Engineer: The target is a glutathione S-transferase N-terminal domain-containing protein from Sphingomonadaceae. Its sequence is: MNMSEFRPVLYLKASCPFCLKVAAFLCEADLLDGCDMREFWPGDEREQPIRAELAAHLETVTLPAMQYAPDAYMTESDAIIQHFAEQSGIDPDALPFFQYVVSGPMRRMREQFMEIRRLSQEAVPVA

The binder is a nanobody of 123 residues, starting as: EVQLVESGGGLVQPGGSLRLSCAASGFDLQYYLMSWVRQAPGKGLEWIGRIKTGGSTNYNPSLESLVTISRDNSKNTLYLQMNSLRAEDTATYYCARPYDFPFDGGPGLFEYWGQGTTVTVSS

In silico complex, binder last:
């Protein structure tokens, strides 16, 4: 069986907005059926086995993560999306619902997260 | 429930060394990024460094020559070794578990914190 027939495994954490971003892209691109989805909720019985598997292959375990070939793993939501975009020829910028999600709610959430980081750094009274 | 408990703080003379411990419970710390952060009296938070799930470390460049982060997975315990301590190293030292999604974090981007252990460097 050749590498082009490998069924990717996606590792998702239910509370993670970046996991949502990957799922939104794959759903609109009609690529979900080509993936094996392994999701966990924080603290459930699936979390530690999934983290143990990823730790054997990744120096830093973050979610979302993907196994895209035998013994080949990656992280970073935008890198995962780009991987599927390159494989499929689908342009994420051409997907109207995905772009609405990314440029609206996800952009606002990122802005709020950056503001929290900025405010946390402003709690340092001396540089 | 997730808990982080620091210990090993106390009074040390300038030039001395100290090893701080962070006992983790409620999770297996080897599968998470873990960080050390400190706060000097009247000052803000200063990031010391992190240990990654694979065991490699990153340090604040200003502290890199003074500190070493390690862990003992069988005891679920994180360590901070500090050498050549100076009066400016007087602080409360915290271990912390960052959020686990891919993001460049800084002070205040940690999901769980310990209560801290105080180090005083004084003659």
């Amino acid at each position: 069986m050749n590498m082009s027939e490998f069924r990717p495994v996606l590792y998702l954490k239910a509370s993670c907005p970046f996991c949502l971003k990957v799922a939104a892209f794959l759903c609109e691109a009609d690529l979900l059926d080509g993936c094996d989805m392994r999701e966990f909720w924080p603290g459930d019985e699936r979390e530690q086995p999934i983290r143990a598997e990823l730790a054997a292959h990744l120096e830093t375990v973050t979610l979302p993560a993907m196994q895209y070939a035998p013994d080949a793993y990656m992280t970073e939501s935008d890198a995962i999306i780009q991987h599927f975009a390159e494989q499929s020829g689908i342009d994420p910028d051409a997907l109207p619902f995905f772009q609405y999600v990314v440029s609206g709610p996800m952009r606002r959430m990122r802005e709020q997260f950056m503001e929290i980081r900025r405010l946390s750094q402003e709690a340092v009274p001396v540089a | 429930e997730v808990q982080l408990v620091e210990s090993g703080g106390g009074l040390v003379q300038p030039g001395g060394s100290l090893r701080l411990s962070c006992a983790a419970s409620g999770f297996d710390l080897q599968y998470y990024l873990m960080s050390w952060v400190r706060q000097a009296p009247g000052k803000g938070l200063e990031w010391i460094g992190r240990i990654k799930t694979g065991g490699s470390t990153n340090y604040n460049p200003s502290l890199e020559s003074l500190v070493t982060i390690s862990r003992d997975n069988s005891k679920n315990t994180l360590y901070l070794q500090m050498n050549s301590l100076r009066a400016e190293d007087t602080a409360t030292y915290y271990c912390a578990r960052p959020y686990d999604f891919p993001f460049d974090g800084g002070p205040g981007l940690f999901e769980y914190w310990g209560q801290g252990t105080t180090v005083t460097v004084s003659s």

Where does it sit?

Analyst: In the model, its binding loops CDR1 and CDR2 meet the target helix around Arg51 and the loop around Glu59. CDR3 reaches the target's Lys13 and a nonpolar patch around Phe18 and Phe113. Numbering runs sequentially along each chain, without an antibody scheme. Every structure and binding outcome here comes from computation rather than experiment.

Engineer: With the starting design as the reference, would the binder bind better or worse after Phe103→Leu/Leu109→Gln?

Analyst: Worse, by prediction. In CDR3, Phe103 rests against the target's Phe113 and Met114, and Leu109 against Phe113 and Arg117. The candidate has no reliable placement. Losing nonpolar surface is a plausible cause, but the two edits can't be separated.

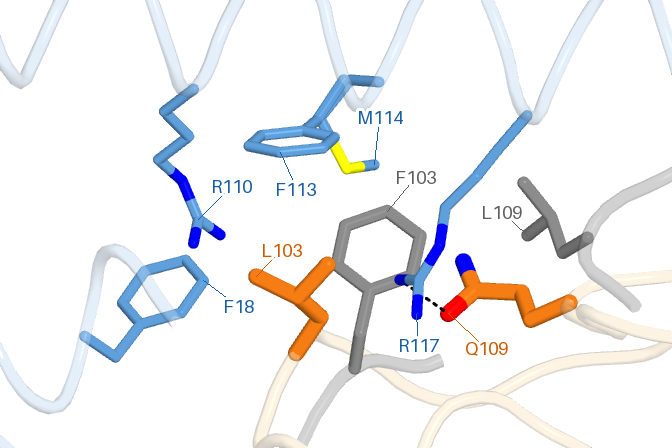
Phe103→Leu/Leu109→Gln near target Phe113, Met114 and Arg117, with old side chains gray, new ones orange and target residues blue. Dashes in these pictures mark polar contacts in a single prediction; the text counts only contacts that most of the models share.

Engineer: Would the Tyr32→Asp/Gly54→Leu candidate bind better or worse than the reference?

Analyst: Worse than the reference, as modelled. Tyr32 in CDR1 hydrogen-bonds to the target's Glu47 and Arg51, while Gly54 in CDR2 bonds backbone to backbone with Glu59. The candidate's position is uncertain. Aspartate may be too short and leucine too bulky, and either could be responsible.

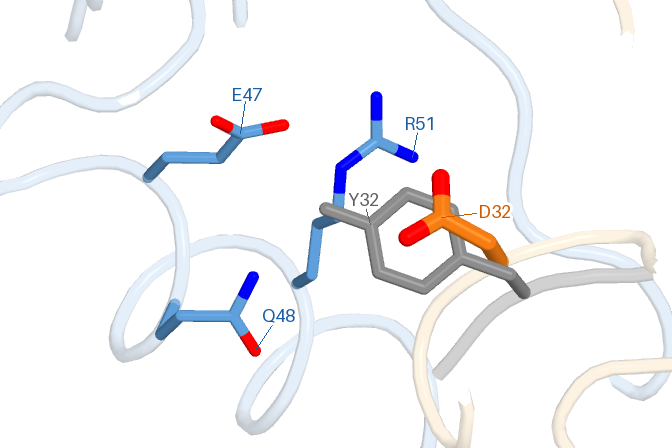
Tyr32→Asp beside target Glu47, Gln48 and Arg51.

Engineer: What's Phe101→Leu likely to do to binding?

Analyst: Diminish it, the prediction says. This CDR3 ring lies against the target's Cys16, Phe18 and Phe113, and with leucine no dependable arrangement emerges. Since leucine is also hydrophobic, the patch probably needs the ring's size or flat shape.

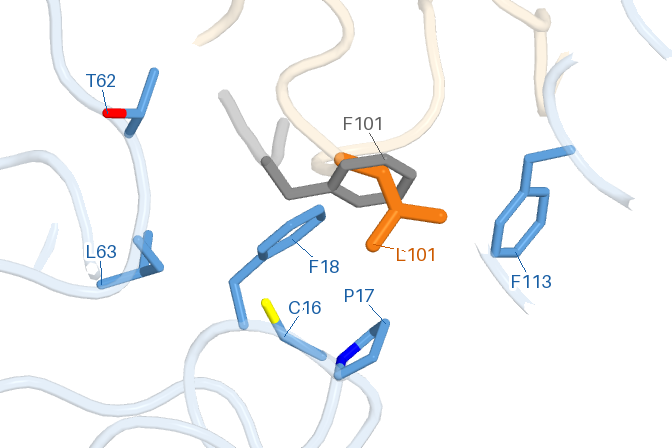
Phe101→Leu among target Cys16, Pro17, Phe18 and Phe113.

Engineer: How should Tyr31→Gly rank against the reference?

Analyst: Below it in predicted binding. Tyr31 in CDR1 covers Arg51, Ala52 and Ala55 on the target helix, and the glycine candidate can't be placed with confidence. Removing the side chain presumably uncovers that surface and may loosen the loop.

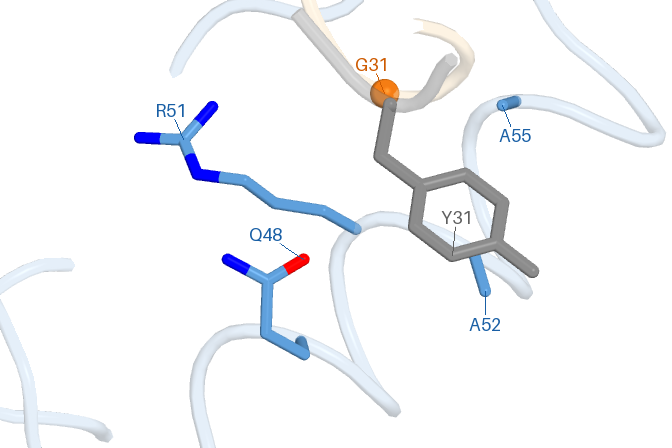
Tyr31→Gly facing target Gln48, Arg51, Ala52 and Ala55.

Engineer: Would binding be better or worse after Leu109→His?

Analyst: Worse, going by the model. Leucine leans on the target's Phe113 and Arg117, whereas histidine leaves the complex poorly defined. Like the earlier glutamine, it is more polar, which may suit neither the phenyl ring nor the arginine's hydrocarbon stem.

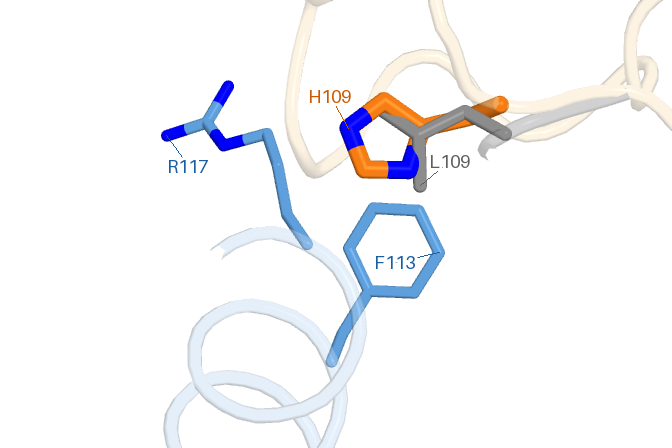
Leu109→His laid onto the earlier design's pose, beside target Phe113 and Arg117.

Engineer: Would Tyr31→Arg/Lys52→Tyr bind better or worse than the reference?

Analyst: It is predicted to bind worse. The edits replace the ring covering the target's Arg51, Ala52 and Ala55, and the CDR2 lysine lying against Glu59. The new contacts are uncertain. An arginine could be repelled by Arg51, though neither edit is isolated.

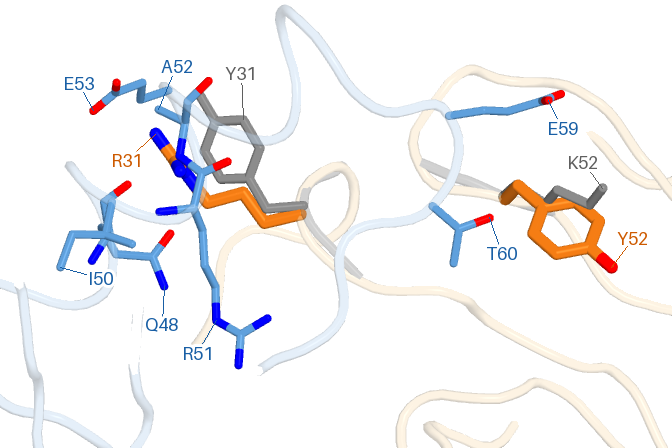
Tyr31→Arg/Lys52→Tyr laid onto the earlier design's pose, near target Arg51, Ala52, Glu59 and Thr60.

Engineer: What's Lys52→Thr likely to do?

Analyst: Likely enhance binding, as computed, so this candidate becomes the reference. Lysine only rests against the target's Glu59, while threonine hydrogen-bonds to it. Elsewhere, the binder's Glu111 gains a salt bridge to the target's Lys13. A short, well-placed hydroxyl seems more useful here than an opposite charge on a long, flexible chain.

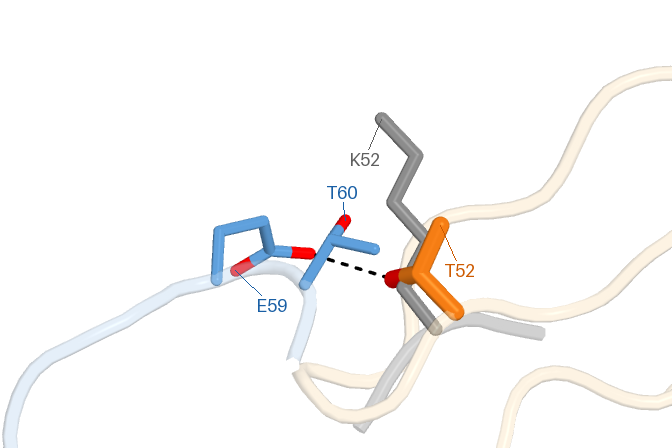
Lys52→Thr next to target Glu59 and Thr60.

Engineer: Where should Gly108→Leu rank against this new reference?

Analyst: Below it, by prediction. Gly108 in CDR3 has no lasting contact with the target. Leucine reaches the target's Gln121, but the salt bridge from binder Glu111 to Lys13 disappears. The added side chain may shift the loop, costing more than it gains.

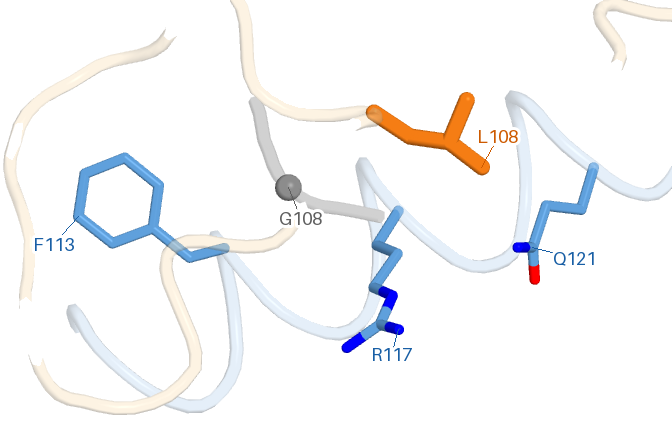
Gly108→Leu with target Phe113, Arg117 and Gln121.

Engineer: Would the binder do better or worse after Thr53→Gln?

Analyst: Better, in the model, and the edit joins Thr52 in the reference. Both residues at this CDR2 position touch the target's Val61 and hydrogen-bond to its backbone, so the local contacts don't explain the gain. New packing appears elsewhere: binder Thr52 on target Thr60, Ser56 on Glu59, and Phe103 on Met114. Glutamine may let the interface settle more closely.

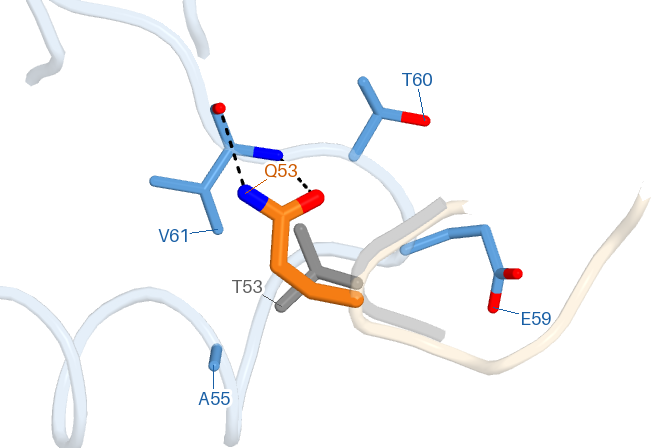
Thr53→Gln beside target Ala55, Glu59, Thr60 and Val61.

Engineer: Would Gln53→Tyr bind better or worse than that reference?

Analyst: Far worse, as predicted. Glutamine fits against the target's Val61 and bonds to its backbone, but tyrosine yields no trustworthy pose. A rigid ring is probably too bulky for a space that accepts threonine or a flexible glutamine.

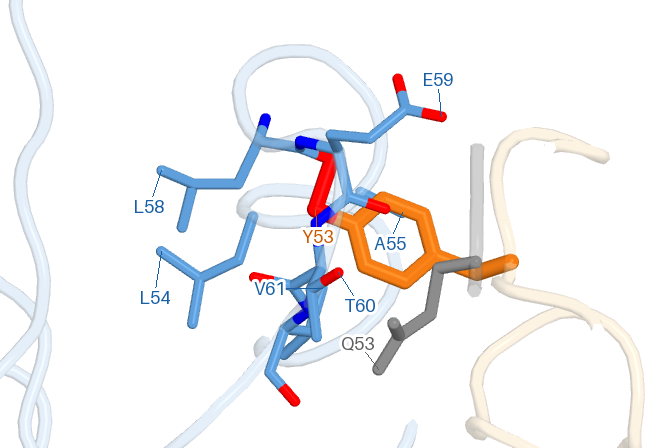
Gln53→Tyr near target Leu54, Ala55, Leu58 and Val61.

Engineer: What's Gly54→Arg/Asp100→Asn likely to do to binding?

Analyst: It is expected to diminish it sharply. Asp100 in CDR3 forms salt bridges with the target's Lys13 and Arg51, and both touches Leu63 and pairs with its backbone. Asparagine lacks the charge for those bridges, while arginine may crowd the backbone bond between binder Gly54 and target Glu59. No convincing complex forms in the model, and each edit's share is unknown.

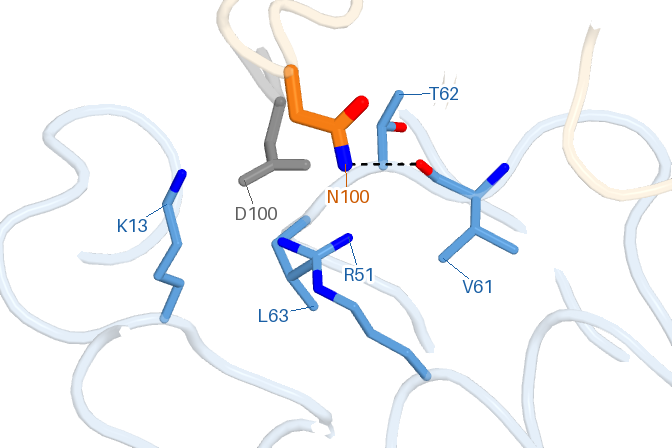
Asp100→Asn among target Lys13, Arg51 and Leu63.

Engineer: How should Ser56→Phe/Pro107→Tyr be ranked?

Analyst: Below the reference in computed binding. In CDR2, phenylalanine still touches the target's Glu59 but loses serine's hydrogen bonds to it, and binder Thr52 loses its bond there too. In CDR3, Pro107 has a backbone hydrogen bond to the target's Arg117, while tyrosine makes no consistent contact. Either loop could account for the decline.

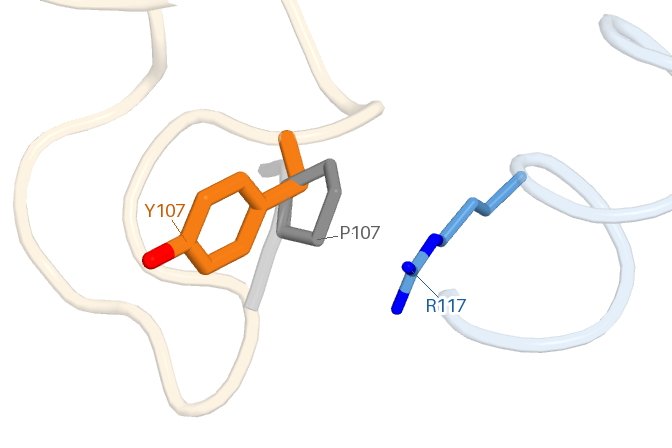
Pro107→Tyr near target Arg117.

Engineer: Would binding be better or worse after Met34→Asn?

Analyst: Neither; it is predicted to be similar, and the reference keeps methionine. Neither residue at this CDR1 position steadily touches the target, which probably explains the indifference.

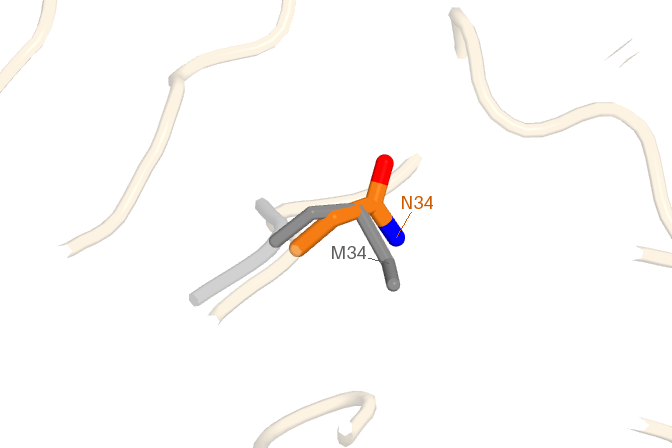
Met34→Asn, with no target residue close enough to be drawn.

Engineer: Would Gln53→Thr/Pro107→Leu bind better or worse than the reference?

Analyst: Much worse, according to the model. Threonine keeps the contacts with the target's Val61 and adds a bond to the Glu59 backbone, yet it undoes an earlier favorable edit. Leucine loses proline's backbone bond to the target's Arg117 and may make CDR3 less rigid. Both edits could contribute.

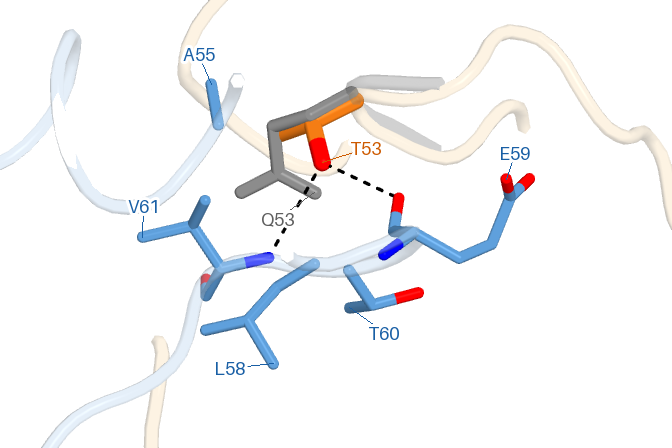
Gln53→Thr beside target Glu59, Thr60 and Val61.

Engineer: What's Tyr32→Thr likely to do?

Analyst: Greatly diminish predicted binding. Tyrosine lies along the target's Arg51 and hydrogen-bonds to it and to Glu47. With threonine, the binder's placement becomes unclear. Threonine has a hydroxyl too, so the ring and its reach seem to matter, which also fits the earlier aspartate candidate.

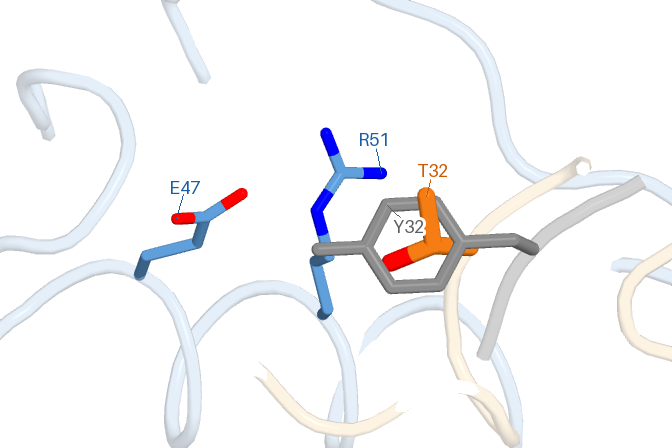
Tyr32→Thr facing target Glu47 and Arg51.

Engineer: How should Gln53→Ala rank against the reference?

Analyst: Below it, as modelled. Alanine gives up the contacts with the target's Val61 and bonds backbone to backbone with Glu59 instead. Binder Tyr32 gains a hydrogen bond to target Gln48 and Thr52 gains packing against Glu59, while Tyr31 loses touch with Gln48. Alanine is probably too short to engage Val61, and the adjustments apparently don't compensate.

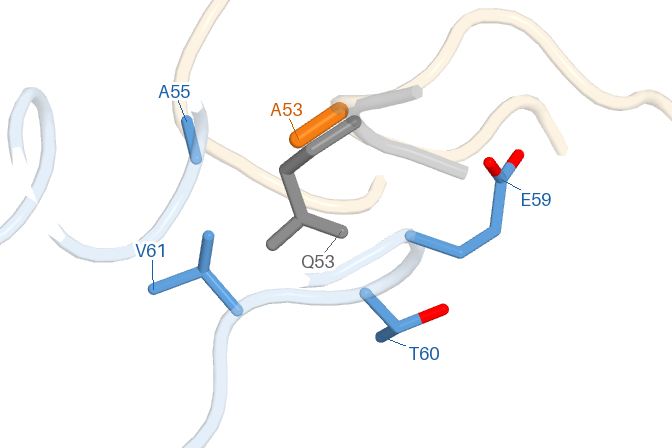
Gln53→Ala near target Ala55, Glu59, Thr60 and Val61.

Engineer: Would the binder bind better or worse after Pro102→Leu/Leu109→Met?

Analyst: Better, by prediction, and both CDR3 edits enter the reference. Pro102 sits against the target's Thr62, whereas leucine only grazes Thr62 and Glu76. Met109 keeps leucine's target partners, Phe113, Ile116 and Arg117. Backbone hydrogen bonds appear from the binder's framework Gly42 to target Val124 and from Gly55 to Glu59, while the one from Pro107 to Arg117 goes. The gain may reflect a small repositioning, and neither edit can take the credit alone.

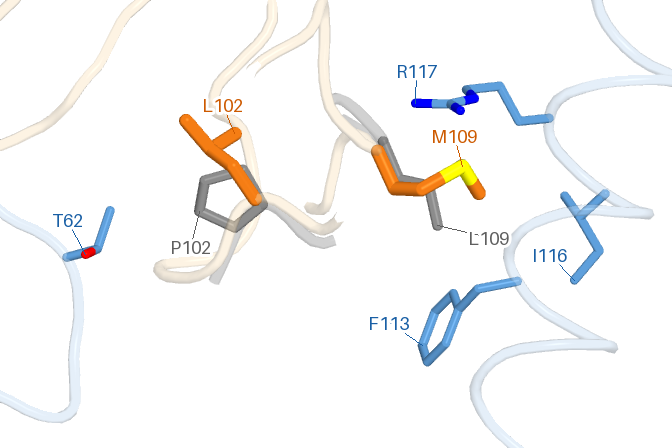
Pro102→Leu/Leu109→Met with target Thr62, Phe113, Ile116 and Arg117.

Engineer: Would Gly54→Val bind better or worse than the updated reference?

Analyst: Far worse, as computed. Glycine pairs with the backbone of the target's Glu59, and the valine candidate finds no credible pose. The turn probably needs glycine's small size or backbone freedom, consistent with the paired edits that put leucine or arginine here.

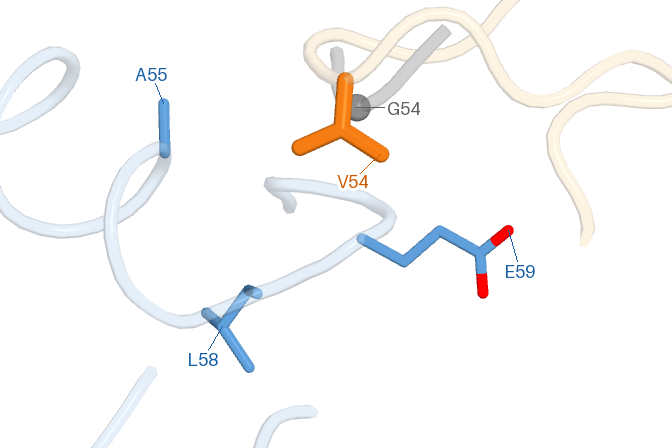
Gly54→Val beside target Ala55, Leu58 and Glu59.

Engineer: Which design comes out best overall?

Analyst: The one carrying Lys52→Thr/Thr53→Gln/Pro102→Leu/Leu109→Met. It is predicted to bind far better than the start, with moderate confidence in its modelled interface. Its sequence is: EVQLVESGGGLVQPGGSLRLSCAASGFDLQYYLMSWVRQAPGKGLEWIGRITQGGSTNYNPSLESLVTISRDNSKNTLYLQMNSLRAEDTATYYCARPYDFLFDGGPGMFEYWGQGTTVTVSS

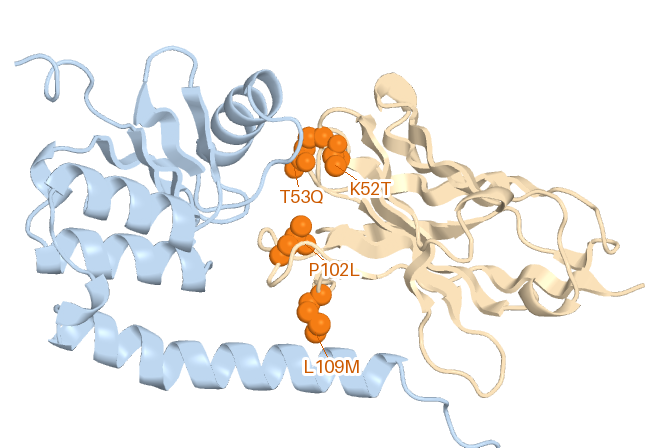
The whole final complex, with the target pale blue, the binder pale orange and side chains that differ from the start as orange spheres.

Engineer: So what does this target want from a binder?

Analyst: Against the target's Arg51 helix, the predictions favor tyrosines at binder positions 31 and 32, the first for covering the surface and the second for reaching Glu47 and Arg51 with hydrogen bonds. Along the target loop from Glu59 to Val61, they favor a polar CDR2, with a short hydroxyl side chain at 52, glutamine at 53, glycine at 54 and probably serine at 56.

In CDR3, they favor an aromatic Phe101 and nonpolar side chains at 103 and 109 around the target's Phe113. Asp100 supplies a negative charge for the target's Lys13 and Arg51, though it and Phe103 are only changed alongside other residues. The final model also has binder Asp104 in a salt bridge with target Arg117, and framework backbone bonds to target Ser120, Glu122 and Val124, none of them probed by an edit.

The predictions argue against shrinking the rings at binder positions 31, 32 and 101, placing a bulky ring or a tiny side chain at 53, replacing glycine at 54, adding bulk at 108, or making 109 polar.